Engineer: The target is a VOC domain-containing protein from Paenibacillus.

Target sequence: MMNEKEATLIKPELGGYFLYVRDLKKAIQMYCSLFEFPVKEEEVLFGHLYFMPNGIIIDSNDMEGRPIPEWLPVSLKLSTTDINTAFNYVQELGFNIVYGIDRSPIVSWFLFKDPDGNTLMMCEDHK

Starting minibinder: GEPLPPPGSPYARLILRTLRKEIKYHRRKGIDFSEDARKAIRMLRRRMPPDDKEAQEVIRLLKQ

Predicted complex (target, then binder):
């Protein structure tokens, strides 16, 4: 008799997100600045791993020599309380704008990419 | 000083499993990782509670 909740083969919780980069040190500086985390160089492990506090794992494994894609879909959606300040800030950090700010009564957003072609969305939800 | 994910969280387990994989790989290949082992132990002690049993086991593996 099946008296339990149906066991799931795949756990529904996401453990984290591997963000693949070519220049580990540069990516750590950019993303730690983006999220306002202190850089802890002593936490670079095995020459290729960096575990950020927010569940993003910056990883350079197997990335050497891979061509940078011309286009990638959005892989991460981030939140801000001020889309205009965030828009300027990501550019100061070395990200490139892919799509400028789209504004609506409900949400404003833009797309940006890092040097490895990872594409991110920044969103401000309006109340 | 941002707080780490709670002990037992999916991210805490992912960190520990990733380290187990690295330990296994480096030992299988005969690659010295003594410096990385010390760095990993320091990171785990900073970011994991001292009574977390999974973290204690990974620390034990790193010390071997």
């Amino acid at each position: 008799m099946m008296n339990e909740k149906e066991a799931t083969l795949i756990k529904p919780e996401l453990g984290g997100y591997f963000l693949y980069v070519r220049d580990l040190k540069k990516a750590i500086q950019m993303y730690c600045s983006l999220f306002e985390f202190p850089v802890k160089e002593e936490e670079v492990l095995f020459g290729h791993l960096y575990f950020m506090p927010n569940g993003i794992i910056i990883d350079s494994n197997d990335m050497e020599g891979r061509p940078i894609p011309e286009w990638l879909p959005v892989s991460l959606k981030l939140s801000t309380t001020d889309i205009n300040t965030a828009f300027n800030y990501v550019q100061e950090l070395g990200f490139n704008i892919v799509y400028g700010i789209d504004r609506s009564p409900i949400v404003s957003w833009f797309l940006f990419k890092d040097p490895d072609g990872n594409t991110l969305m920044m969103c401000e939800d309006h109340k | 000083g941002e707080p780490l994910p709670p002990p037992g969280s999916p991210y805490a387990r992912l960190i520990l499993r990733t380290l187990r994989k690295e330990i296994k790989y480096h030992r299988r290949k005969g690659i010295d990782f003594s410096e990385d082992a010390r760095k990993a132990i320091r990171m785990l002690r900073r970011r994991m509670p001292p009574d977390d049993k999974e973290a204690q086991e990974v620390i034990r593996l790193l010390k071997q």

Analyst: Every structure and outcome here is computed, with effects judged by comparing predicted interfaces rather than by measurement.

Engineer: What happens to the binder with I15V, F33A and K39I?

Analyst: That variant comes out far behind in the prediction, with no reliable pose. I15 and F33 rested on target F51 and F46, while K39 lay against target E42 and L45 and hydrogen-bonded to V44's backbone. Smaller side chains and a lost hydrogen-bond donor could each contribute.

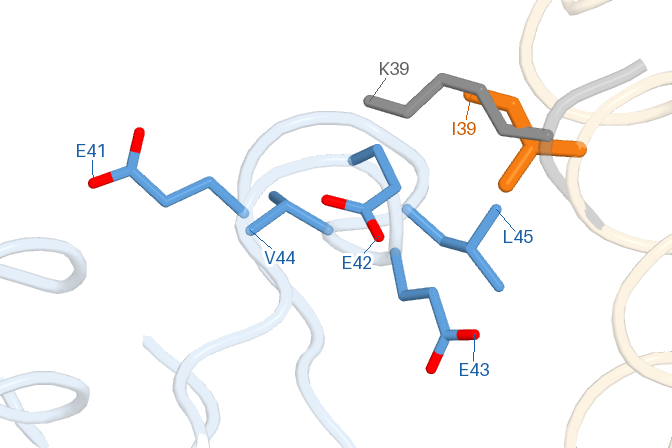
K39I beside target E42, V44 and L45, with the old side chain gray, the new orange and target residues blue. Here and below, any dashes link polar atoms that lie close in one sampled model; the text goes by what most predictions agree on, which may be fewer bonds.

Engineer: And L4P, K29R and K63E?

Analyst: They come out plainly ahead and become the current lead. None of these positions steadily touches the target before or after, so contacts don't explain the gain.

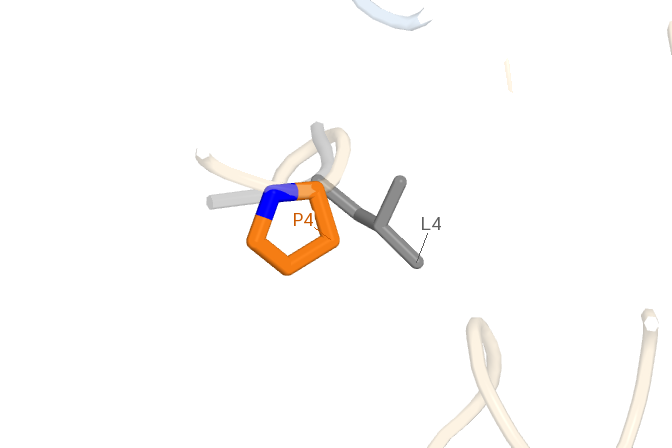
L4P, with no target residue near enough to draw.

Engineer: How about E2Q, F33Y and M43E?

Analyst: The prediction puts them far behind, without a dependable placement. E2 only grazed target K40, and F33 met target F46. M43, in helix 2, lay against target E43, L45 and F51, where a negative charge plausibly suits neither the acidic neighbor nor the oily ones.

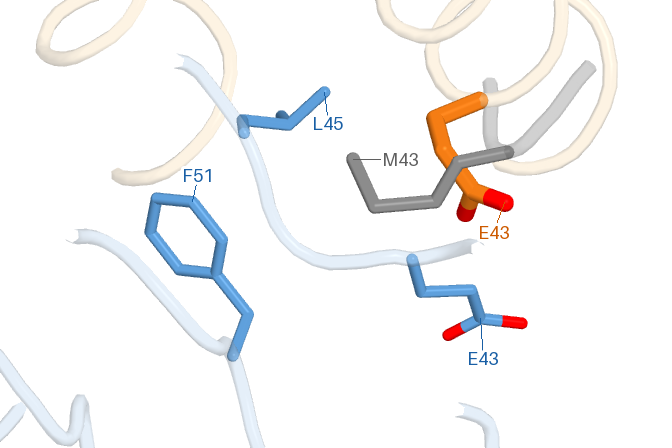
M43E with target E43, L45 and F51.

Engineer: What do P3Y, L14A and E22R do?

Analyst: They fall far behind, and the pose becomes uncertain. P3 had no lasting contact, but binder L14 covered target G15, G16, F18 and I57. E22, also in helix 1, hydrogen-bonded to target H48 while touching F46 and L49. Arginine reverses its charge and may disturb that fit.

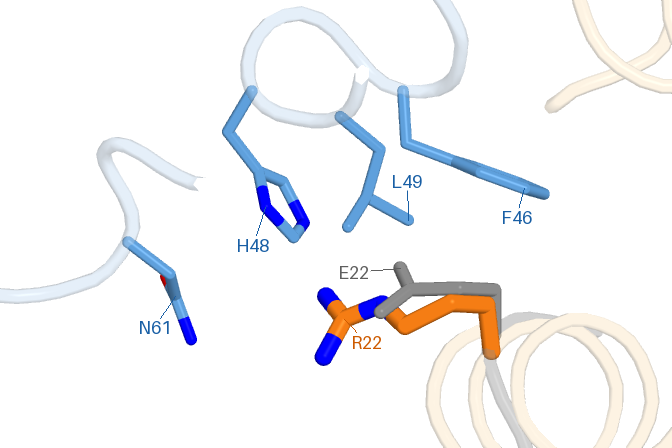
E22R near target F46, H48 and L49.

Engineer: Suppose helix 2 takes R46V and R47N.

Analyst: That pair ends far behind, with no trustworthy complex. Both arginines formed salt bridges with target E43, and R47 also lay against target F51 and hydrogen-bonded to its backbone. Short, neutral side chains probably cannot reproduce those interactions.

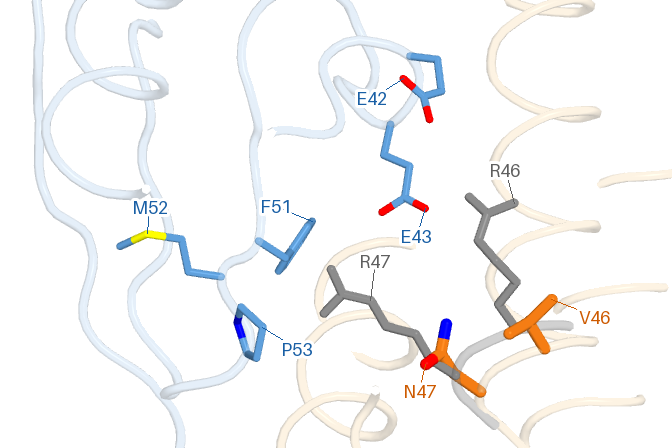
R46V and R47N near target E42, E43 and F51.

Engineer: Where do L14M, E22Y and H26A land?

Analyst: Far behind the current lead, with no settled pose. Methionine keeps position 14 oily, but tyrosine replaces the carboxylate that bonded to target H48, and alanine removes the ring that met target F46. Their effects can't be separated.

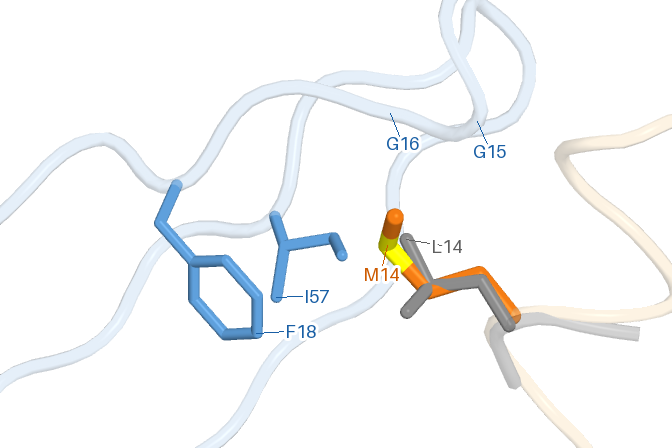
L14M beside target G15, G16, F18 and I57.

Engineer: What about P5L with E54D?

Analyst: This variant comes out plainly ahead and is now the current lead. Loop residue P5 brushed target P53, whereas leucine makes no steady contact. Position 54, in helix 3, makes none either way. Binder R47 even loses its salt bridge to target E43, leaving the improvement unexplained.

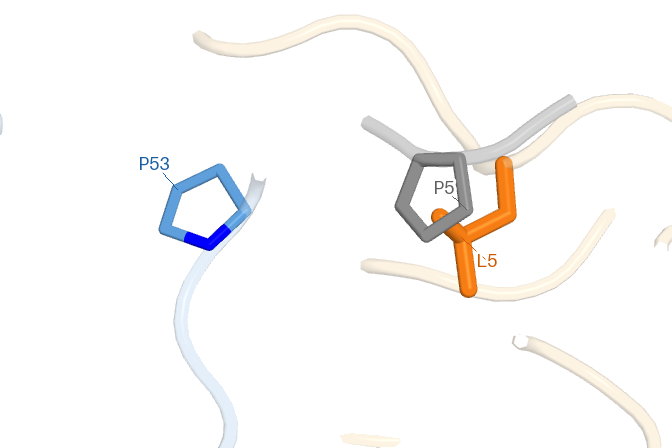
P5L near target P53.

Engineer: How do E2Y, P10Y and Y11L fare?

Analyst: They come out far behind, and the model cannot place the binder confidently. E2's contacts were faint, and P10 rested on target E13. Y11 spread across target G15, F51, G55 and I57 and hydrogen-bonded to M52's backbone. Leucine offers neither its broad ring nor its hydroxyl, a likely contributor.

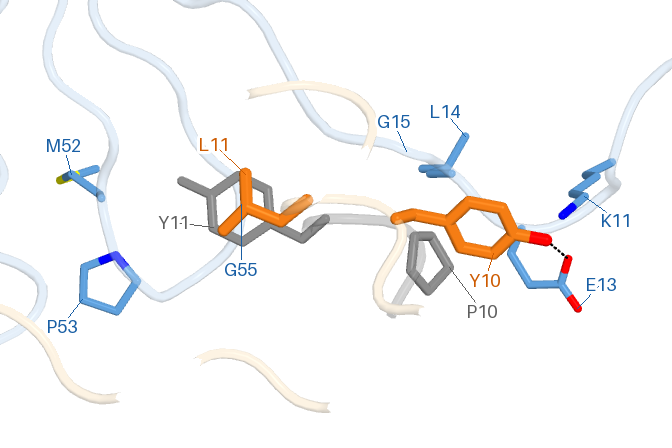
Y11L and P10Y near target E13, G15, M52 and G55.

Engineer: And L14A paired with R46I?

Analyst: Plainly behind in the prediction. Alanine only grazes target G15, where leucine also reached G16 and F18. Isoleucine escapes the like charge of target K40 but forfeits the salt bridge to E43. The binder gains salt bridges from E2 to target K40 and R47 to target E43, plus a hydrogen bond from Y11 to target I56's backbone, apparently without making up the loss.

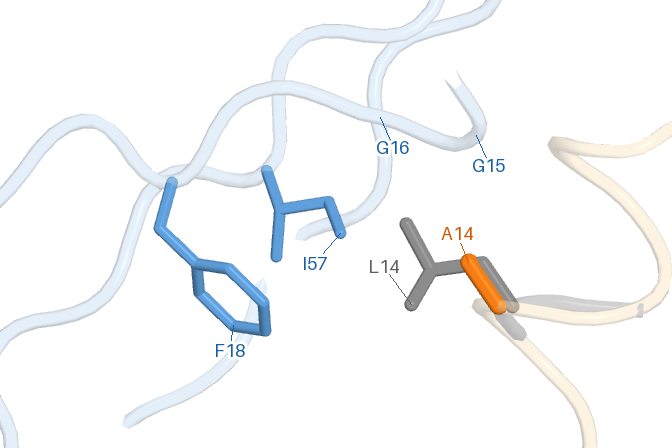
L14A with target G15, G16, F18 and I57.

Engineer: What comes of P10Q, I15S and A40H?

Analyst: The variant trails far behind, lacking a credible pose. P10 met target E13, while I15 and A40 leaned on target F51 and L45. Serine is a poor partner for an aromatic ring, and histidine may crowd the space alanine occupied.

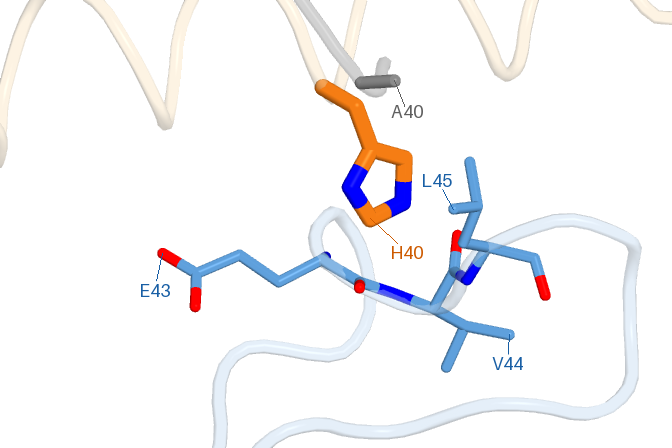
A40H beside target E43, V44 and L45.

Engineer: How does L14E do with R17A and L61Q?

Analyst: It comes out about level, so the current lead stays. Glutamate keeps contact with target G15 but gives up G16 and F18, and binder Y11 slips off target G15. Positions 17 and 61 have no steady contact either way. Leucine's wider coverage seems dispensable in this combination.

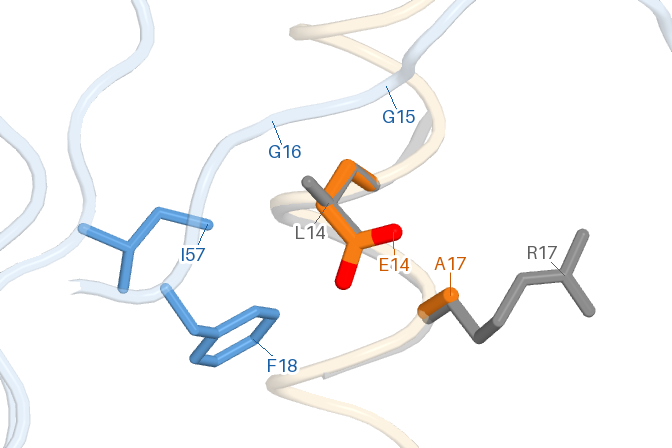
L14E and R17A, with target G15, G16, F18 and I57.

Engineer: What if the replacements are P10K, L19W and F33Y?

Analyst: They finish far behind, with placement unresolved. P10 touched target E13, L19 skimmed target L45 and F46, and F33 pressed against F46. Tryptophan's bulk or tyrosine's hydroxyl might crowd that target loop, and losing proline could alter helix 1's start.

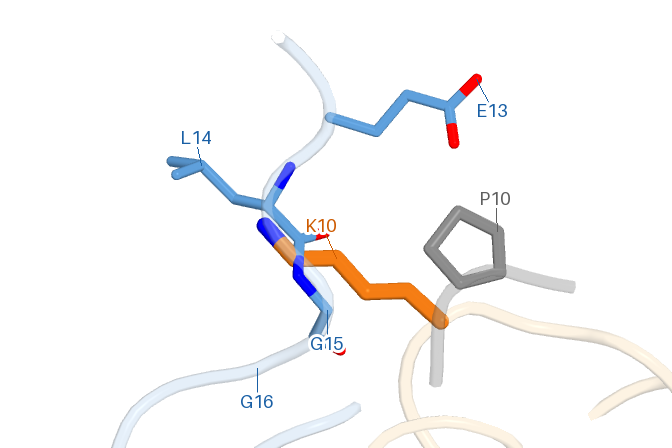
P10K near target E13, L14 and G15, laid onto the earlier design's pose.

Engineer: And L14E and R17A with P49Q?

Analyst: Plainly ahead in the prediction, and all three carry forward as the current lead. Again position 14 keeps only target G15, which binder Y11 leaves. Neither position 17 nor loop position 49 steadily contacts the target. The difference from the level variant lies in adding P49Q and retaining L61, though contacts don't reveal why.

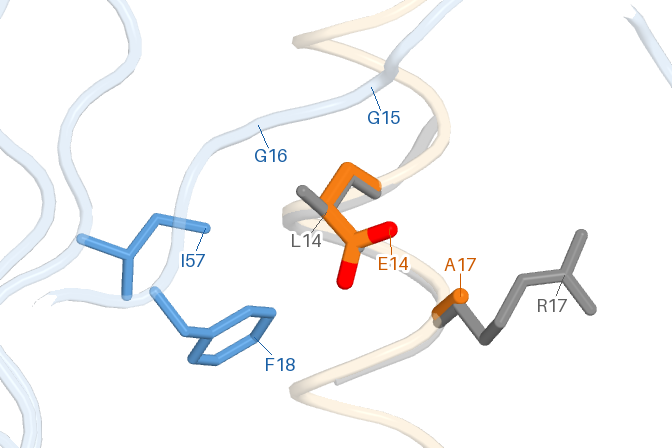
L14E and R17A, with target G15, G16, F18 and I57.

Engineer: What about E2R and E22N?

Analyst: The pair comes out far behind. Position 2 still touches target P53, and binder R47 regains its salt bridge to target E43. Asparagine keeps target F46 and the hydrogen bond to H48 but loses L49. Glutamate's length or charge may matter, although E2R could share responsibility.

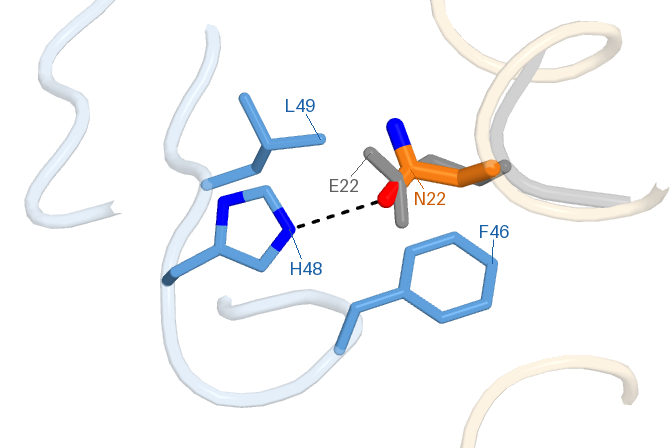
E22N with target F46, H48 and L49.

Engineer: How do P10G and M43I compare?

Analyst: The prediction places them plainly behind. Glycine only brushes target E13, L14 and G15, where proline sat against E13. Isoleucine retains target E43 and L45 but misses F51, suggesting that methionine's reach helps. Binder R46 also loses contact with target K40.

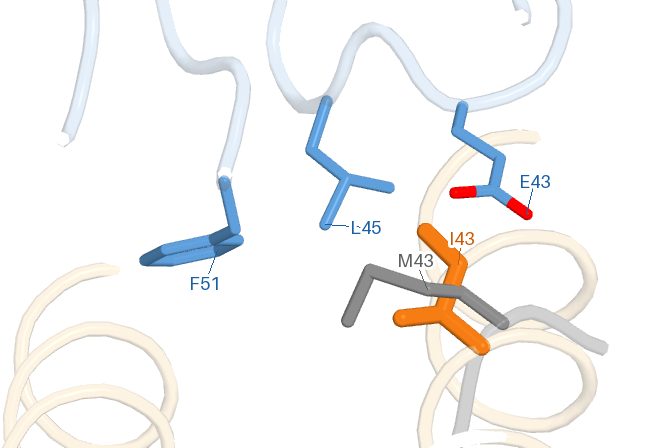
M43I with target E43, L45 and F51.

Engineer: And A40S with M43Q?

Analyst: That variant drops far behind, with no convincing pose. Both originals touched target L45, and M43 also reached target E43 and F51. Their replacements are similar in size but polar, so this patch probably prefers hydrophobic partners.

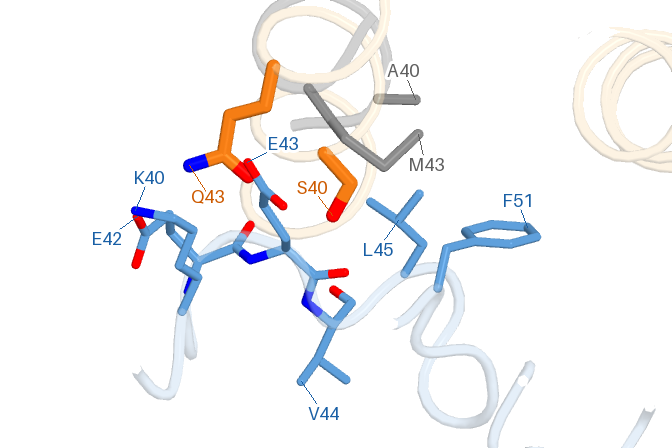
A40S and M43Q near target E43, L45 and F51, laid onto the earlier design's pose.

Engineer: What does E22N do alongside M43R?

Analyst: It comes out far behind, and the binding mode is uncertain. Arginine could pair with target E43, but it brings charge to where methionine met L45 and F51. E22N, which shortens the residue facing target H48 and L49, has already featured in a large setback, so the cause is ambiguous.

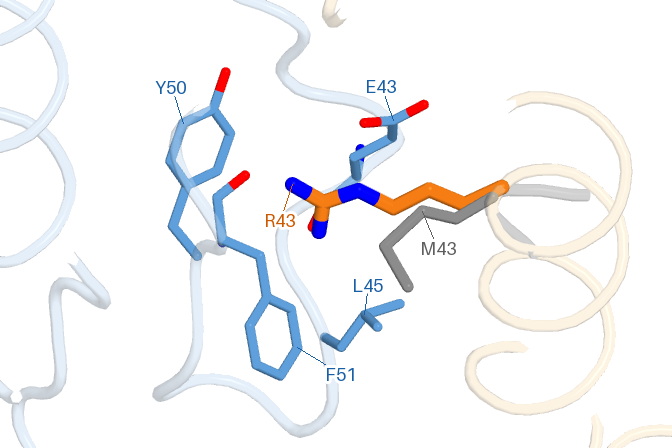
M43R near target E43, L45 and F51, laid onto the earlier design's pose.

Engineer: What about R13K, I15V and D36E?

Analyst: They come out plainly behind. Lysine loses arginine's faint contact with target K11 and E13. Valine still meets target F51, and glutamate preserves both the contact with target F46 and the hydrogen bond to its backbone. Binder M43 loses target L45, however, so small shifts in fit may be responsible.

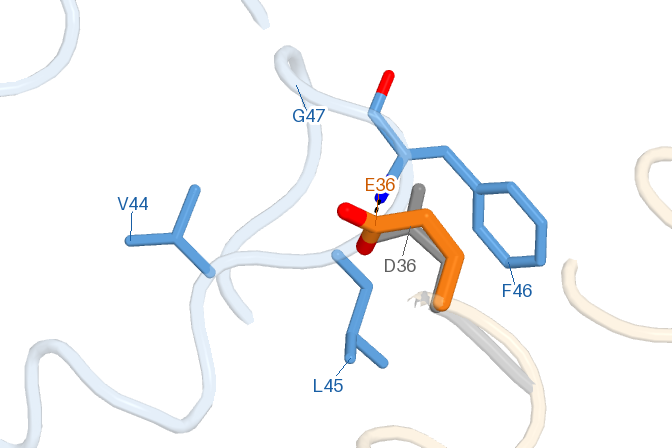
D36E beside target L45, F46 and G47.

Engineer: Which design is best overall?

Analyst: The current lead, which comes out far ahead of the start with a confidently predicted interface. It carries L4P, P5L, L14E, R17A, K29R, P49Q, E54D and K63E. Of these, only position 14 steadily touches the target.

Final sequence: GEPPLPPGSPYAREILATLRKEIKYHRRRGIDFSEDARKAIRMLRRRMQPDDKDAQEVIRLLEQ

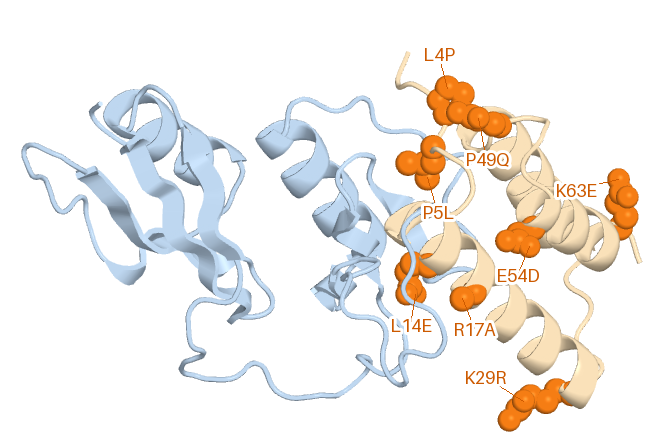
The final complex, with the target pale blue, the binder pale orange and side chains differing from the start as orange spheres.

Engineer: So what does this target want from a binder?

Analyst: The predictions favor hydrophobic cover for target L45, F46, L49 and F51. That means compact alanine at binder position 40, long methionine at 43, I15 and T18 against target F51, and rings at 26 and 33 against target F46. Binder Y11 supplies a broad ring and a hydrogen bond to target M52's backbone, with P10 beside it.

Around these, they favor binder E22 bonding to target H48, R46 pairing with target E43, and D36, K39 and R47 bonding to the target's backbone. Position 14 can accept glutamate. They argue against polar or charged residues at 43, bulk at 40, replacing E22 or Y11, and shortening both R46 and R47. Since replacements always came in groups, these preferences remain inferences.